Side-chain swaps in an antibody Fv against exodeoxyribonuclease 7 small subunit

The target was the bacterial exodeoxyribonuclease 7 small subunit: MTKFNFEKAMERLEQIIDNLESGNLSLDESIKVFEEGVELSKKCYEKLSKAELKVKQLIKTDSGEFELGLFSEENQ

The starting Fv, numbered sequentially along each chain, was: VH: EVQLVESGGGLVQPGGSLRLSCAASGFSVDDYSMHWVRQAPGKGLEWVASIWLEFEKTYYADSVKGRFTISADTSKNTAYLQMNSLRAEDTAVYYCARLRNGKKKKIVYAFDYWGQGTLVTVSS VL: DIQMTQSPSSLSASVGDRVTITCRASQSDSDFVAWYQQKPGKAPKLLIYSATTLQSGVPSRFSGSRSGTDFTLTISSLQPEDFATYYCQQGDFRTYTFGQGTKVEIK

This is the structural model for those sequences.
Amino acid sequence: MTKFNFEKAMERLEQIIDNLESGNLSLDESIKVFEEGVELSKKCYEKLSKAELKVKQLIKTDSGEFELGLFSEENQ
Amino acid sequence: EVQLVESGGGLVQPGGSLRLSCAASGFSVDDYSMHWVRQAPGKGLEWVASIWLEFEKTYYADSVKGRFTISADTSKNTAYLQMNSLRAEDTAVYYCARLRNGKKKKIVYAFDYWGQGTLVTVSS
Amino acid sequence: DIQMTQSPSSLSASVGDRVTITCRASQSDSDFVAWYQQKPGKAPKLLIYSATTLQSGVPSRFSGSRSGTDFTLTISSLQPEDFATYYCQQGDFRTYTFGQGTKVEIK
């Protein structure tokens, strides 16, 4: 399974934003497209937060300090 | 040329399991959401599951939630449907379908390419 | 929960007739509606998406329209190859719902 792709996620978010900004959507359409954007944005934030934690772990290990690594397991 | 080819259908007893495959060509499965849609004999179409592979999102119809798992393998350009705890009402032709990409400024929720279907029969 | 109620369930028409199929959405005022043609033993084919947009390669005798929550597929001049079952569909990123289908028979 391919890992989450930030570039493709950002492209989809841009398309969503462009559609919302077009002024051509009814209220119901805007709600549906906006909800997709919210869910995709939450996924992006989740992945960025995990990446930040991983970088902090690598920096501490590279400094020569012993650290019990966090158990990391991808549940997806 | 875009093609979707389903395989893995067959006869299975209630409570059994089966795994369907959908081999894609002419496009990459990580550029489109991939879907399974089924059709019971003589009946209409019913959406079953979707995968947005590069976004790590999956969605299921209530009728299959907890029993079916959709997945994909980009190295094989193939989507899968793992079906567990099968019931007689799961008997259907299972189609693989691709969601059409929209244009700039327009989101689309429609299936532009479909496979030929693979028959799953759940019978004792 | 969006329900798509499609009518009629079947119809008979002659070559050259104007045929109209209607689909009613239970809750939504949304153009995320598509129309499909399915011939016996074959997969569905996309005809119309976004309520009114003709899919590439589909003959111009097919058209889609909308009035409120009523969506209509029209075949302006029925041809022998249009004998098929037609489905409407509404969706969003999470779920997709099909109408029950309309079987079009050529007299």

Every structure and binding outcome described here was predicted by computation, and none was measured.

Trial 1, VH Phe55→Ile / VL Asp31→Arg, ranked worse than the starting design. Phe55 had rested against target Lys8, Ala9, Arg12 and Leu40. Asp31 had hydrogen-bonded through its backbone to target Glu29, which put two acids close together. Arginine could in principle relieve that repulsion, so the lost ring may have been the cost, but the variant could not be placed reliably on the target.

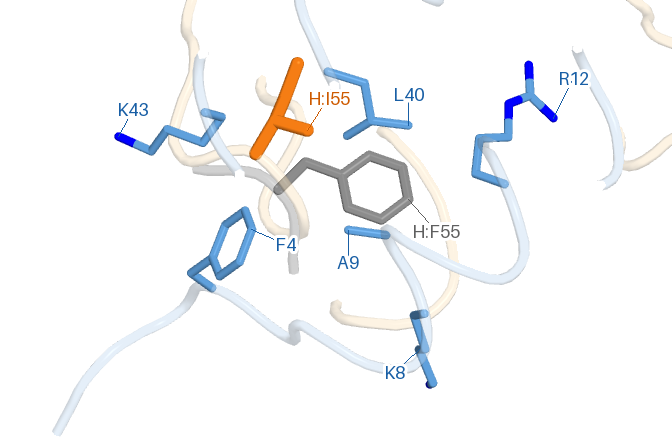
VH Phe55→Ile, with the old side chain in gray, the new one in orange, and target residues including Lys8, Ala9, Arg12 and Leu40 in blue. Throughout, dashed lines are the polar contacts of just the one model drawn; the description keeps to bonds found in a majority of the models.

Trial 2 paired VH Thr58→Glu / VL Phe93→Leu and scored below the start. Thr58 had made no consistent contact, whereas Phe93 had lain across target Glu35, Glu36 and Glu39. Leucine may cover that stretch of helix less well than a flat ring, though its own contacts remained uncertain.

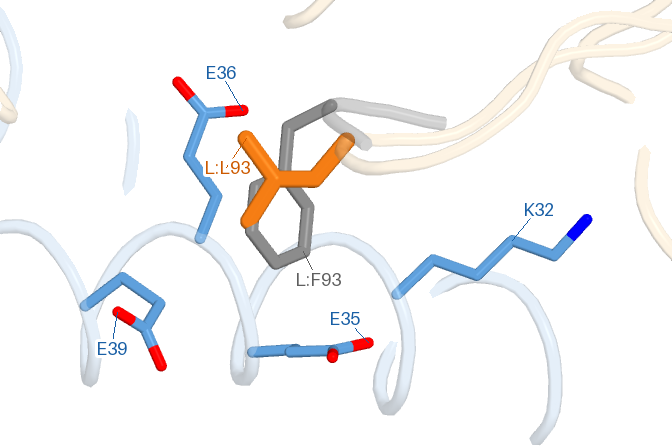
VL Phe93→Leu beside target Lys32, Glu35, Glu36 and Glu39.

With VH Asp30→Lys / VL Phe93→Gly in trial 3, predicted binding was greatly reduced. Asp30 had formed a salt bridge with target Lys8, which a lysine would be expected to repel, and glycine left no side chain where the ring had been. No dependable complex emerged, and either swap could have been responsible.

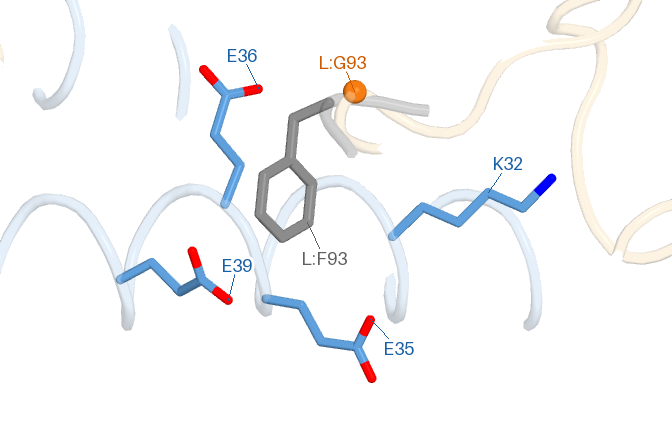
VL Phe93→Gly, overlaid on the earlier pose, with target Lys32, Glu35, Glu36 and Glu39.

Trial 4, VH Glu54→Leu / VH Tyr109→Arg, was inferior to the start by the score. Glu54 had touched target Asn5 and Lys8, sharing a main-chain hydrogen bond with Asn5, and Tyr109 had hydrogen-bonded to target Glu36. Arginine might seem a natural partner for that glutamate, but the model was too uncertain to show any such pairing.

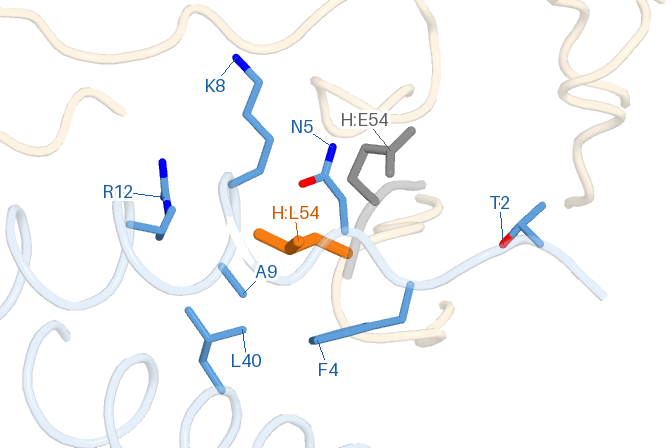
VH Glu54→Leu near target Phe4, Asn5, Lys8 and Ala9.

In trial 5, VL Asp29→Ser / VL Phe93→Leu ranked far worse than the start. Asp29 had leaned on target Asp28 and made backbone hydrogen bonds to Ser26 and Asp28. The new contacts were unresolved. Since the same leucine had fared less badly with a different partner in trial 2, Asp29 may have helped hold CDR-L1 in place.

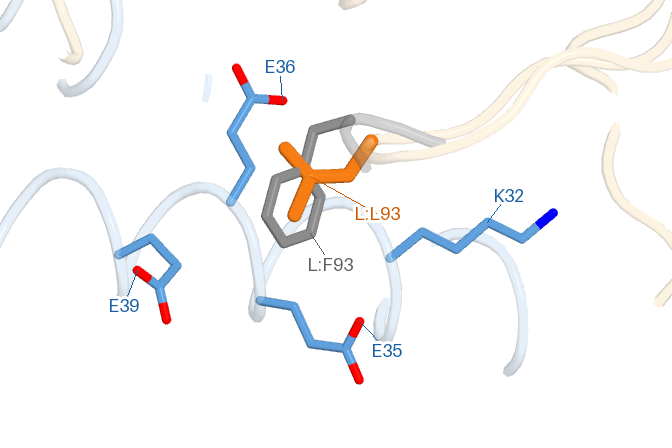
VL Phe93→Leu with target Lys32, Glu35, Glu36 and Glu39 around it.

Trial 6 introduced VL Gln90→Glu / VL Phe93→Arg, and predicted binding was reduced. Gln90 had only grazed target Lys32. Both swaps offered charges complementary to nearby target residues, yet no convincing binding mode appeared. Shape may therefore have mattered more than charge at VL position 93.

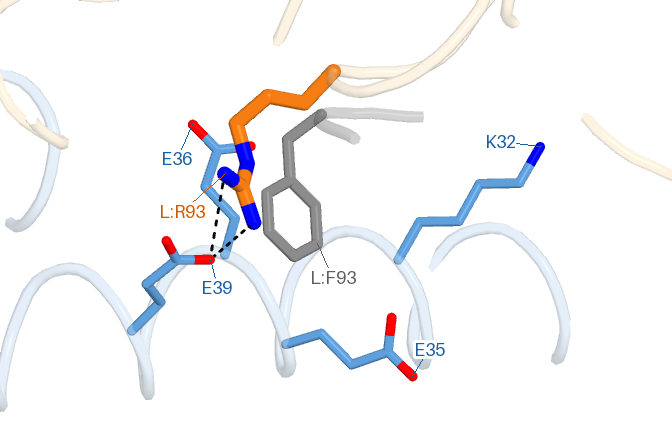
VL Phe93→Arg alongside target Lys32, Glu35, Glu36 and Glu39.

Trial 7, VL Ser30→Leu / VL Phe32→His, scored below the start. Ser30 had made only glancing contacts, while Phe32 had sat against target Glu29, Lys32 and Val33. A smaller, more polar histidine would plausibly suit that partly nonpolar surface less well, although there was no trustworthy model to confirm it.

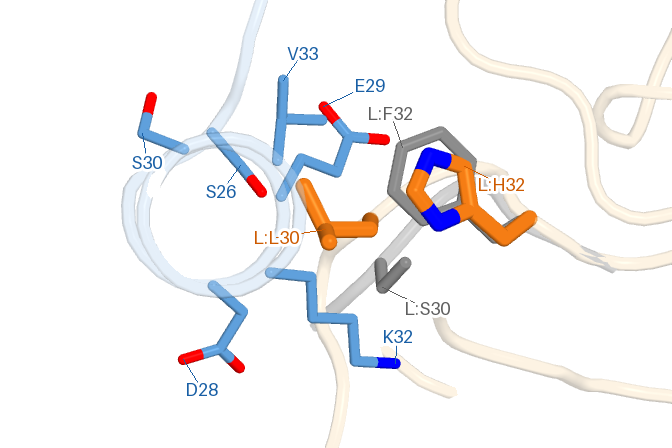
VL Ser30→Leu / VL Phe32→His, superimposed on the earlier pose, with target Ser26, Asp28, Glu29, Lys32 and Val33.

VH Lys105→Tyr / VL Ser28→Trp, in trial 8, ranked worse. Lys105 had lain against target Asp18, with its backbone bonded to Asn19, and Ser28 had brushed target Asp28 and Lys32. The swaps removed a positive charge near an acid and added two bulky rings, whose positions on the target could not be established.

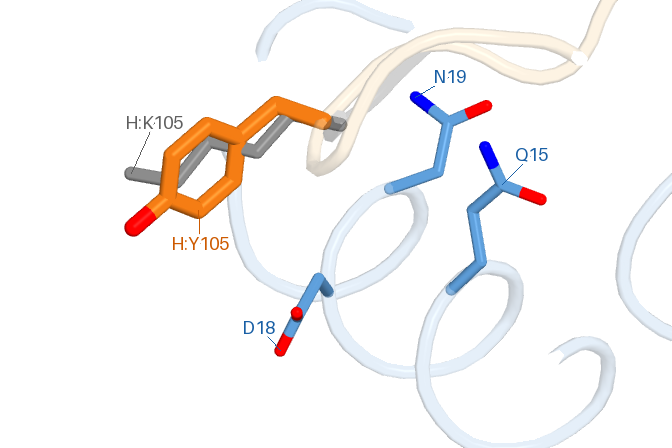
VH Lys105→Tyr near target Gln15, Asp18 and Asn19.

Trial 9 combined VL Ser30→Tyr / VL Phe93→Gln and was far inferior by the score. Ser30 had been just within reach of target Ser26, Asp28, Glu29 and Lys32, where tyrosine may have lacked room. Glutamine also removed the ring at position 93, and the poorly defined complex could not separate these effects.

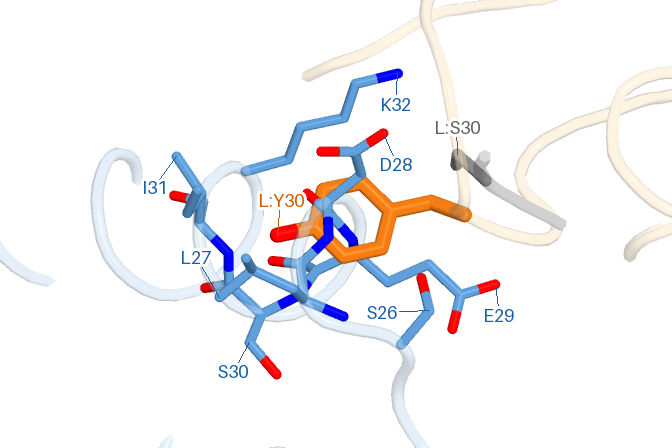
VL Ser30→Tyr, placed on the earlier pose, beside target Ser26 through Lys32.

In trial 10, VH Tyr109→Gln / VL Ser28→His scored far below the start. Glutamine can form hydrogen bonds, but it is shorter and more flexible than tyrosine and may not have reached target Glu36. The new arrangement was uncertain, so a cost from histidine near target Asp28 and Lys32 could not be excluded.

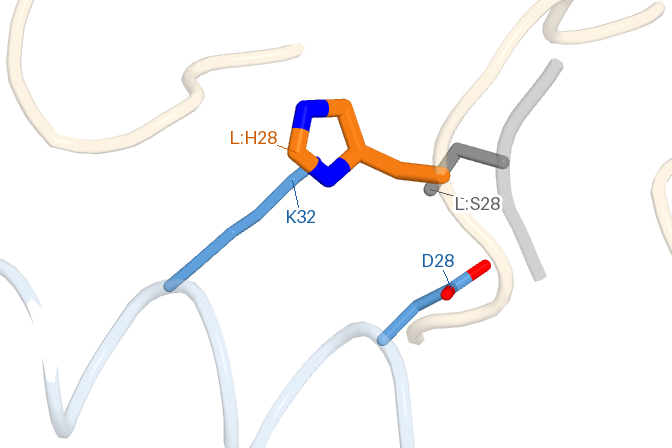
VL Ser28→His, overlaid on the earlier pose, with target Asp28 and Lys32.

Trial 11, VL Asp29→His / VL Ser30→Lys, sharply reduced predicted binding. Lysine might have been attracted to target Asp28 and Glu29, but the variant found no well-defined placement. Two larger neighbors may have disturbed the loop whose backbone had bonded to target Ser26 and Asp28.

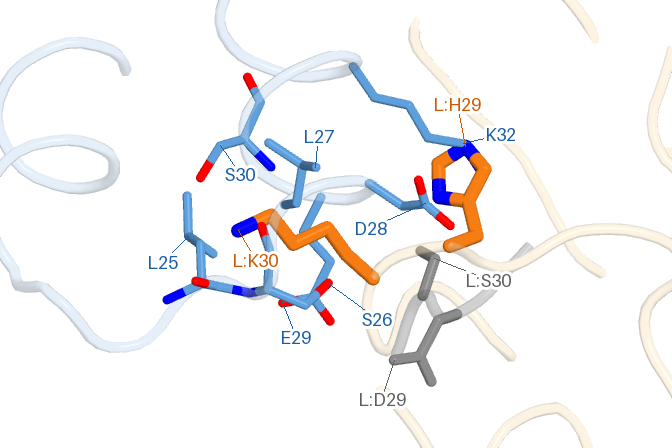
VL Asp29→His / VL Ser30→Lys, set on the earlier pose, near target Ser26, Asp28, Glu29 and Lys32.

Trial 12 made VH Phe55→Leu / VL Phe93→Val and ranked far worse than the start, which remained the best design so far. Both swaps kept hydrophobic character while giving up rings, one by target Arg12 and Leu40 and the other by Glu35 and Glu36. No reliable contacts could be read, but hydrophobicity alone appeared insufficient at one or both sites.

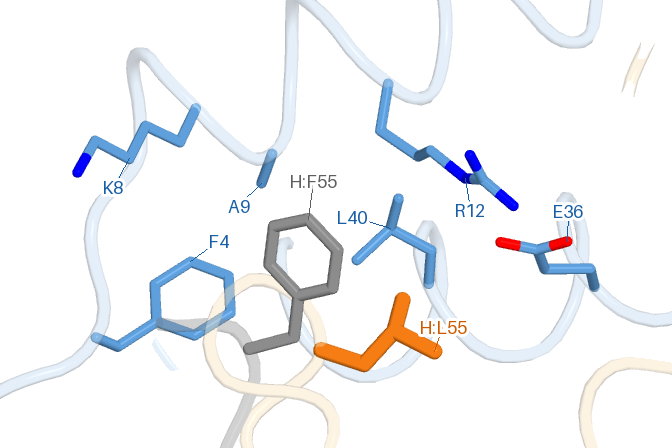
VH Phe55→Leu, superimposed on the earlier pose, among target Lys8, Ala9, Arg12 and Leu40.

Trial 13, VH Ser33→Ala / VH Glu54→Ser, scored above the start and became the best design so far. Position 33 had no persistent contact before or after. Ser54 kept the main-chain hydrogen bond with target Asn5 and the contact with Lys8, but no longer packed against Asn5. The glutamate thus seemed dispensable, though these contacts did not explain the gain.

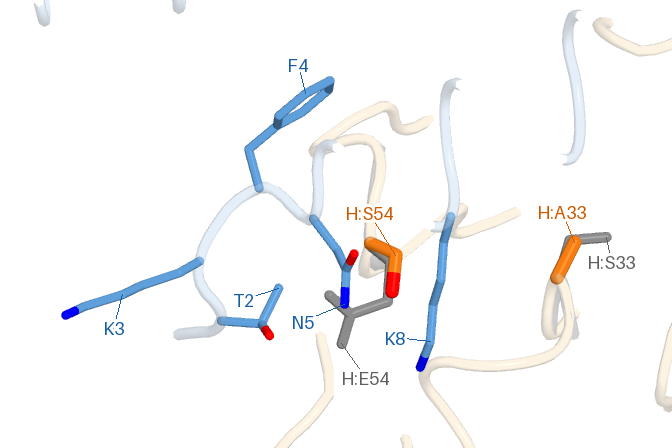
VH Ser33→Ala / VH Glu54→Ser with target Thr2, Lys3, Phe4, Asn5 and Lys8.

Trial 14 added VH Leu53→Ala / VL Phe32→Trp to that design; predicted binding improved, and both swaps were kept. Ala53 touched target Thr2 as leucine had, and Trp32 met the same Glu29, Lys32 and Val33 as phenylalanine, perhaps covering them more fully. Elsewhere, VH Thr74 gained hydrogen bonding to the backbone of target Met1, and VH Glu56 gained contact with target Lys3 while losing its salt bridge to Lys43. VH Lys105 no longer rested on target Asp18. The benefit could have come from either swap.

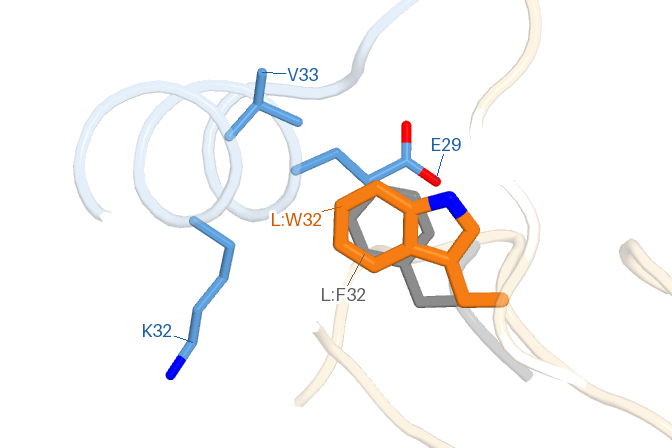
VL Phe32→Trp against target Glu29, Lys32 and Val33.

In trial 15, VH Asp31→Leu / VL Ser30→Ile ranked far worse than the best design so far. Leu31 still touched target Lys8 but could not replace the aspartate's salt bridge. Ile30 lay against target Asp28, Glu29 and Lys32, without the hydrogen bond that serine had by then been making to Glu29. VH Ser54 also lost contact with target Lys8, and VL Asp29 lost its backbone bond to target Asp28. Nonpolar contact was apparently a poor substitute for polar pairing on this charged surface.

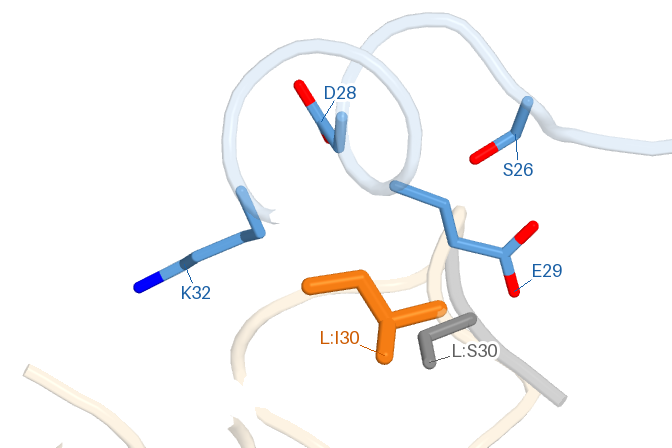
VL Ser30→Ile beside target Ser26, Asp28, Glu29 and Lys32.

Trial 16, VH Ser54→Gln / VL Trp32→Phe, was inferior by the score. Both positions kept their target partners, and the differences lay around them. VL Asp92 lost a salt bridge to target Lys32, VL Ser30 its packing against Glu29, and VH Tyr109 a hydrogen bond to Arg12. New bonds from VH Asp30 to target Lys8 and from VH Ala72 to target Met1 evidently did not compensate. This fitted a preference for tryptophan at VL 32, a small residue at VH 54, or both.

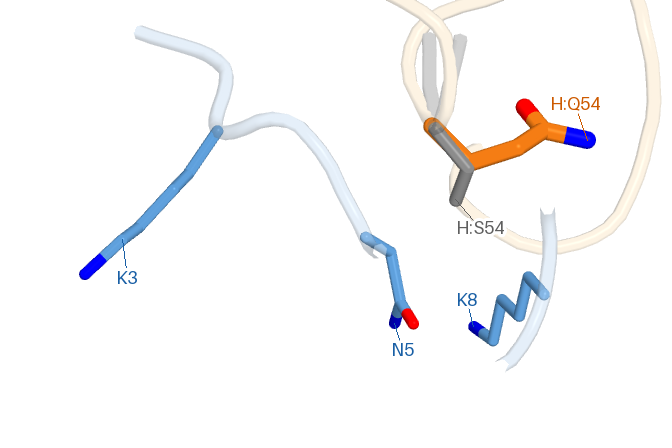
VH Ser54→Gln near target Lys3, Asn5 and Lys8.

With VH Trp52→Arg / VH Phe55→Val, trial 17 scored below the best design so far. Trp52 had lain against target Arg12, and arginine kept that contact while bringing two positive charges together. Val55 reached target Phe4, Ala9 and Leu40 but gave up Lys8 and Arg12. VH Tyr109 lost its hydrogen bonds to target Arg12 and Glu36, and VH Glu56 its contact with Lys3, although VH Lys105 gained a backbone bond to target Asn19. Aromatic faces pair well with cations, which probably suited the original residues to this basic patch.

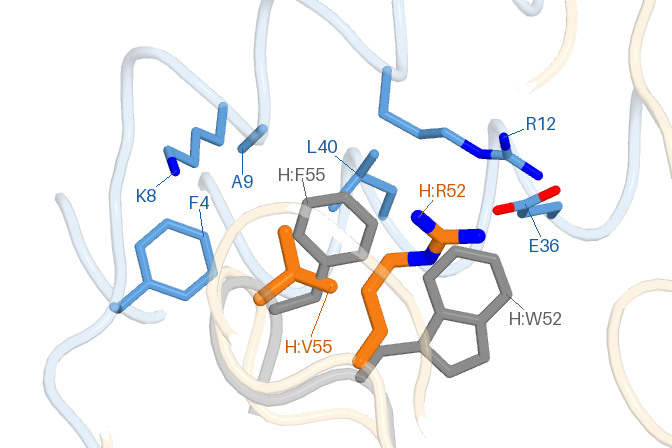
VH Trp52→Arg / VH Phe55→Val among target Phe4, Lys8, Ala9, Arg12, Glu36 and Leu40.

Trial 18, VH Lys57→Ser / VH Lys104→Asn, was superior by the score, and both swaps were kept. Ser57 gave up a salt bridge to target Glu39 and only skimmed Lys43. Lys104 had lightly touched target Gln15, Asp18 and Asn19, while Asn104 made no lasting contact. VH Tyr59 now packed against target Glu39. Backbone bonding to target Gln15 shifted from VH Lys103 to Lys105, and that to target Met1 from VH Thr74 to Ala72. The Fv may have settled more favorably, but the contacts did not show why, or which swap mattered.

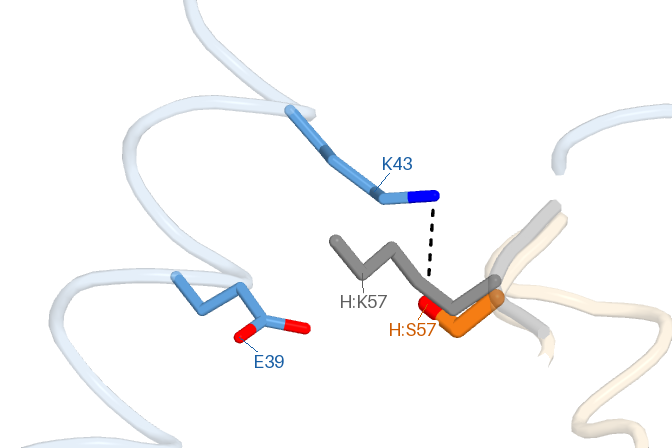
VH Lys57→Ser with target Glu39 and Lys43.

The design from trial 18 was the best overall, ranking far better than the start with a confidently predicted interface. It carried VH Ser33→Ala / VH Leu53→Ala / VH Glu54→Ser / VH Lys57→Ser / VH Lys104→Asn / VL Phe32→Trp.

Its sequence was: VH: EVQLVESGGGLVQPGGSLRLSCAASGFSVDDYAMHWVRQAPGKGLEWVASIWASFESTYYADSVKGRFTISADTSKNTAYLQMNSLRAEDTAVYYCARLRNGKNKKIVYAFDYWGQGTLVTVSS VL: DIQMTQSPSSLSASVGDRVTITCRASQSDSDWVAWYQQKPGKAPKLLIYSATTLQSGVPSRFSGSRSGTDFTLTISSLQPEDFATYYCQQGDFRTYTFGQGTKVEIK

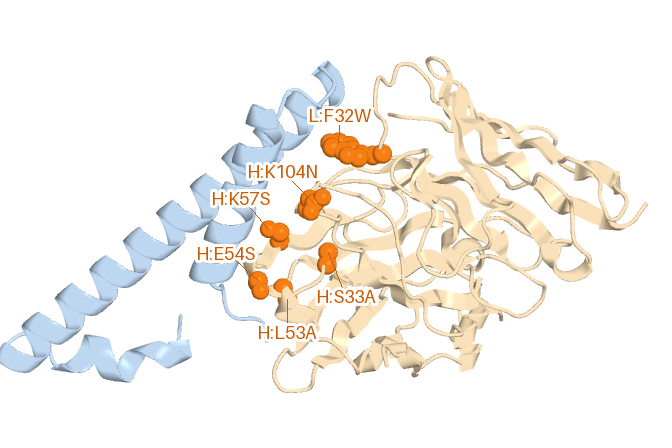
The whole final complex, with the target in pale blue, the binder in pale orange, and the side chains that differ from the start as orange spheres.

Because the swaps came in pairs, preferences at single positions remained inferences. The predictions favored broad aromatic side chains against the target's helices: VH Trp52 and Phe55 at the patch around target Arg12, VL Trp32 over target Glu29, Lys32 and Val33, and VL Phe93 by target Glu35 and Glu36. VH Tyr109 added hydrogen bonds to target Arg12 and Glu36. VH Ile107, never varied, supplied nonpolar contact with target Ile16 and Val33.

Around these, the predictions favored an acid at VH 31 for target Lys8, and compact polar residues at VL 29 and 30 for target Ser26, Asp28 and Glu29. Smaller side chains at VH 53, 54, 57 and 104 accompanied the gains, while the salt bridges from VH Glu56, VL Asp92 and VL Arg94 were not tested directly. The predictions argued against trading the central rings for aliphatic or polar side chains, enlarging VL 28 to 30, or adding positive charge simply because a target acid lay nearby.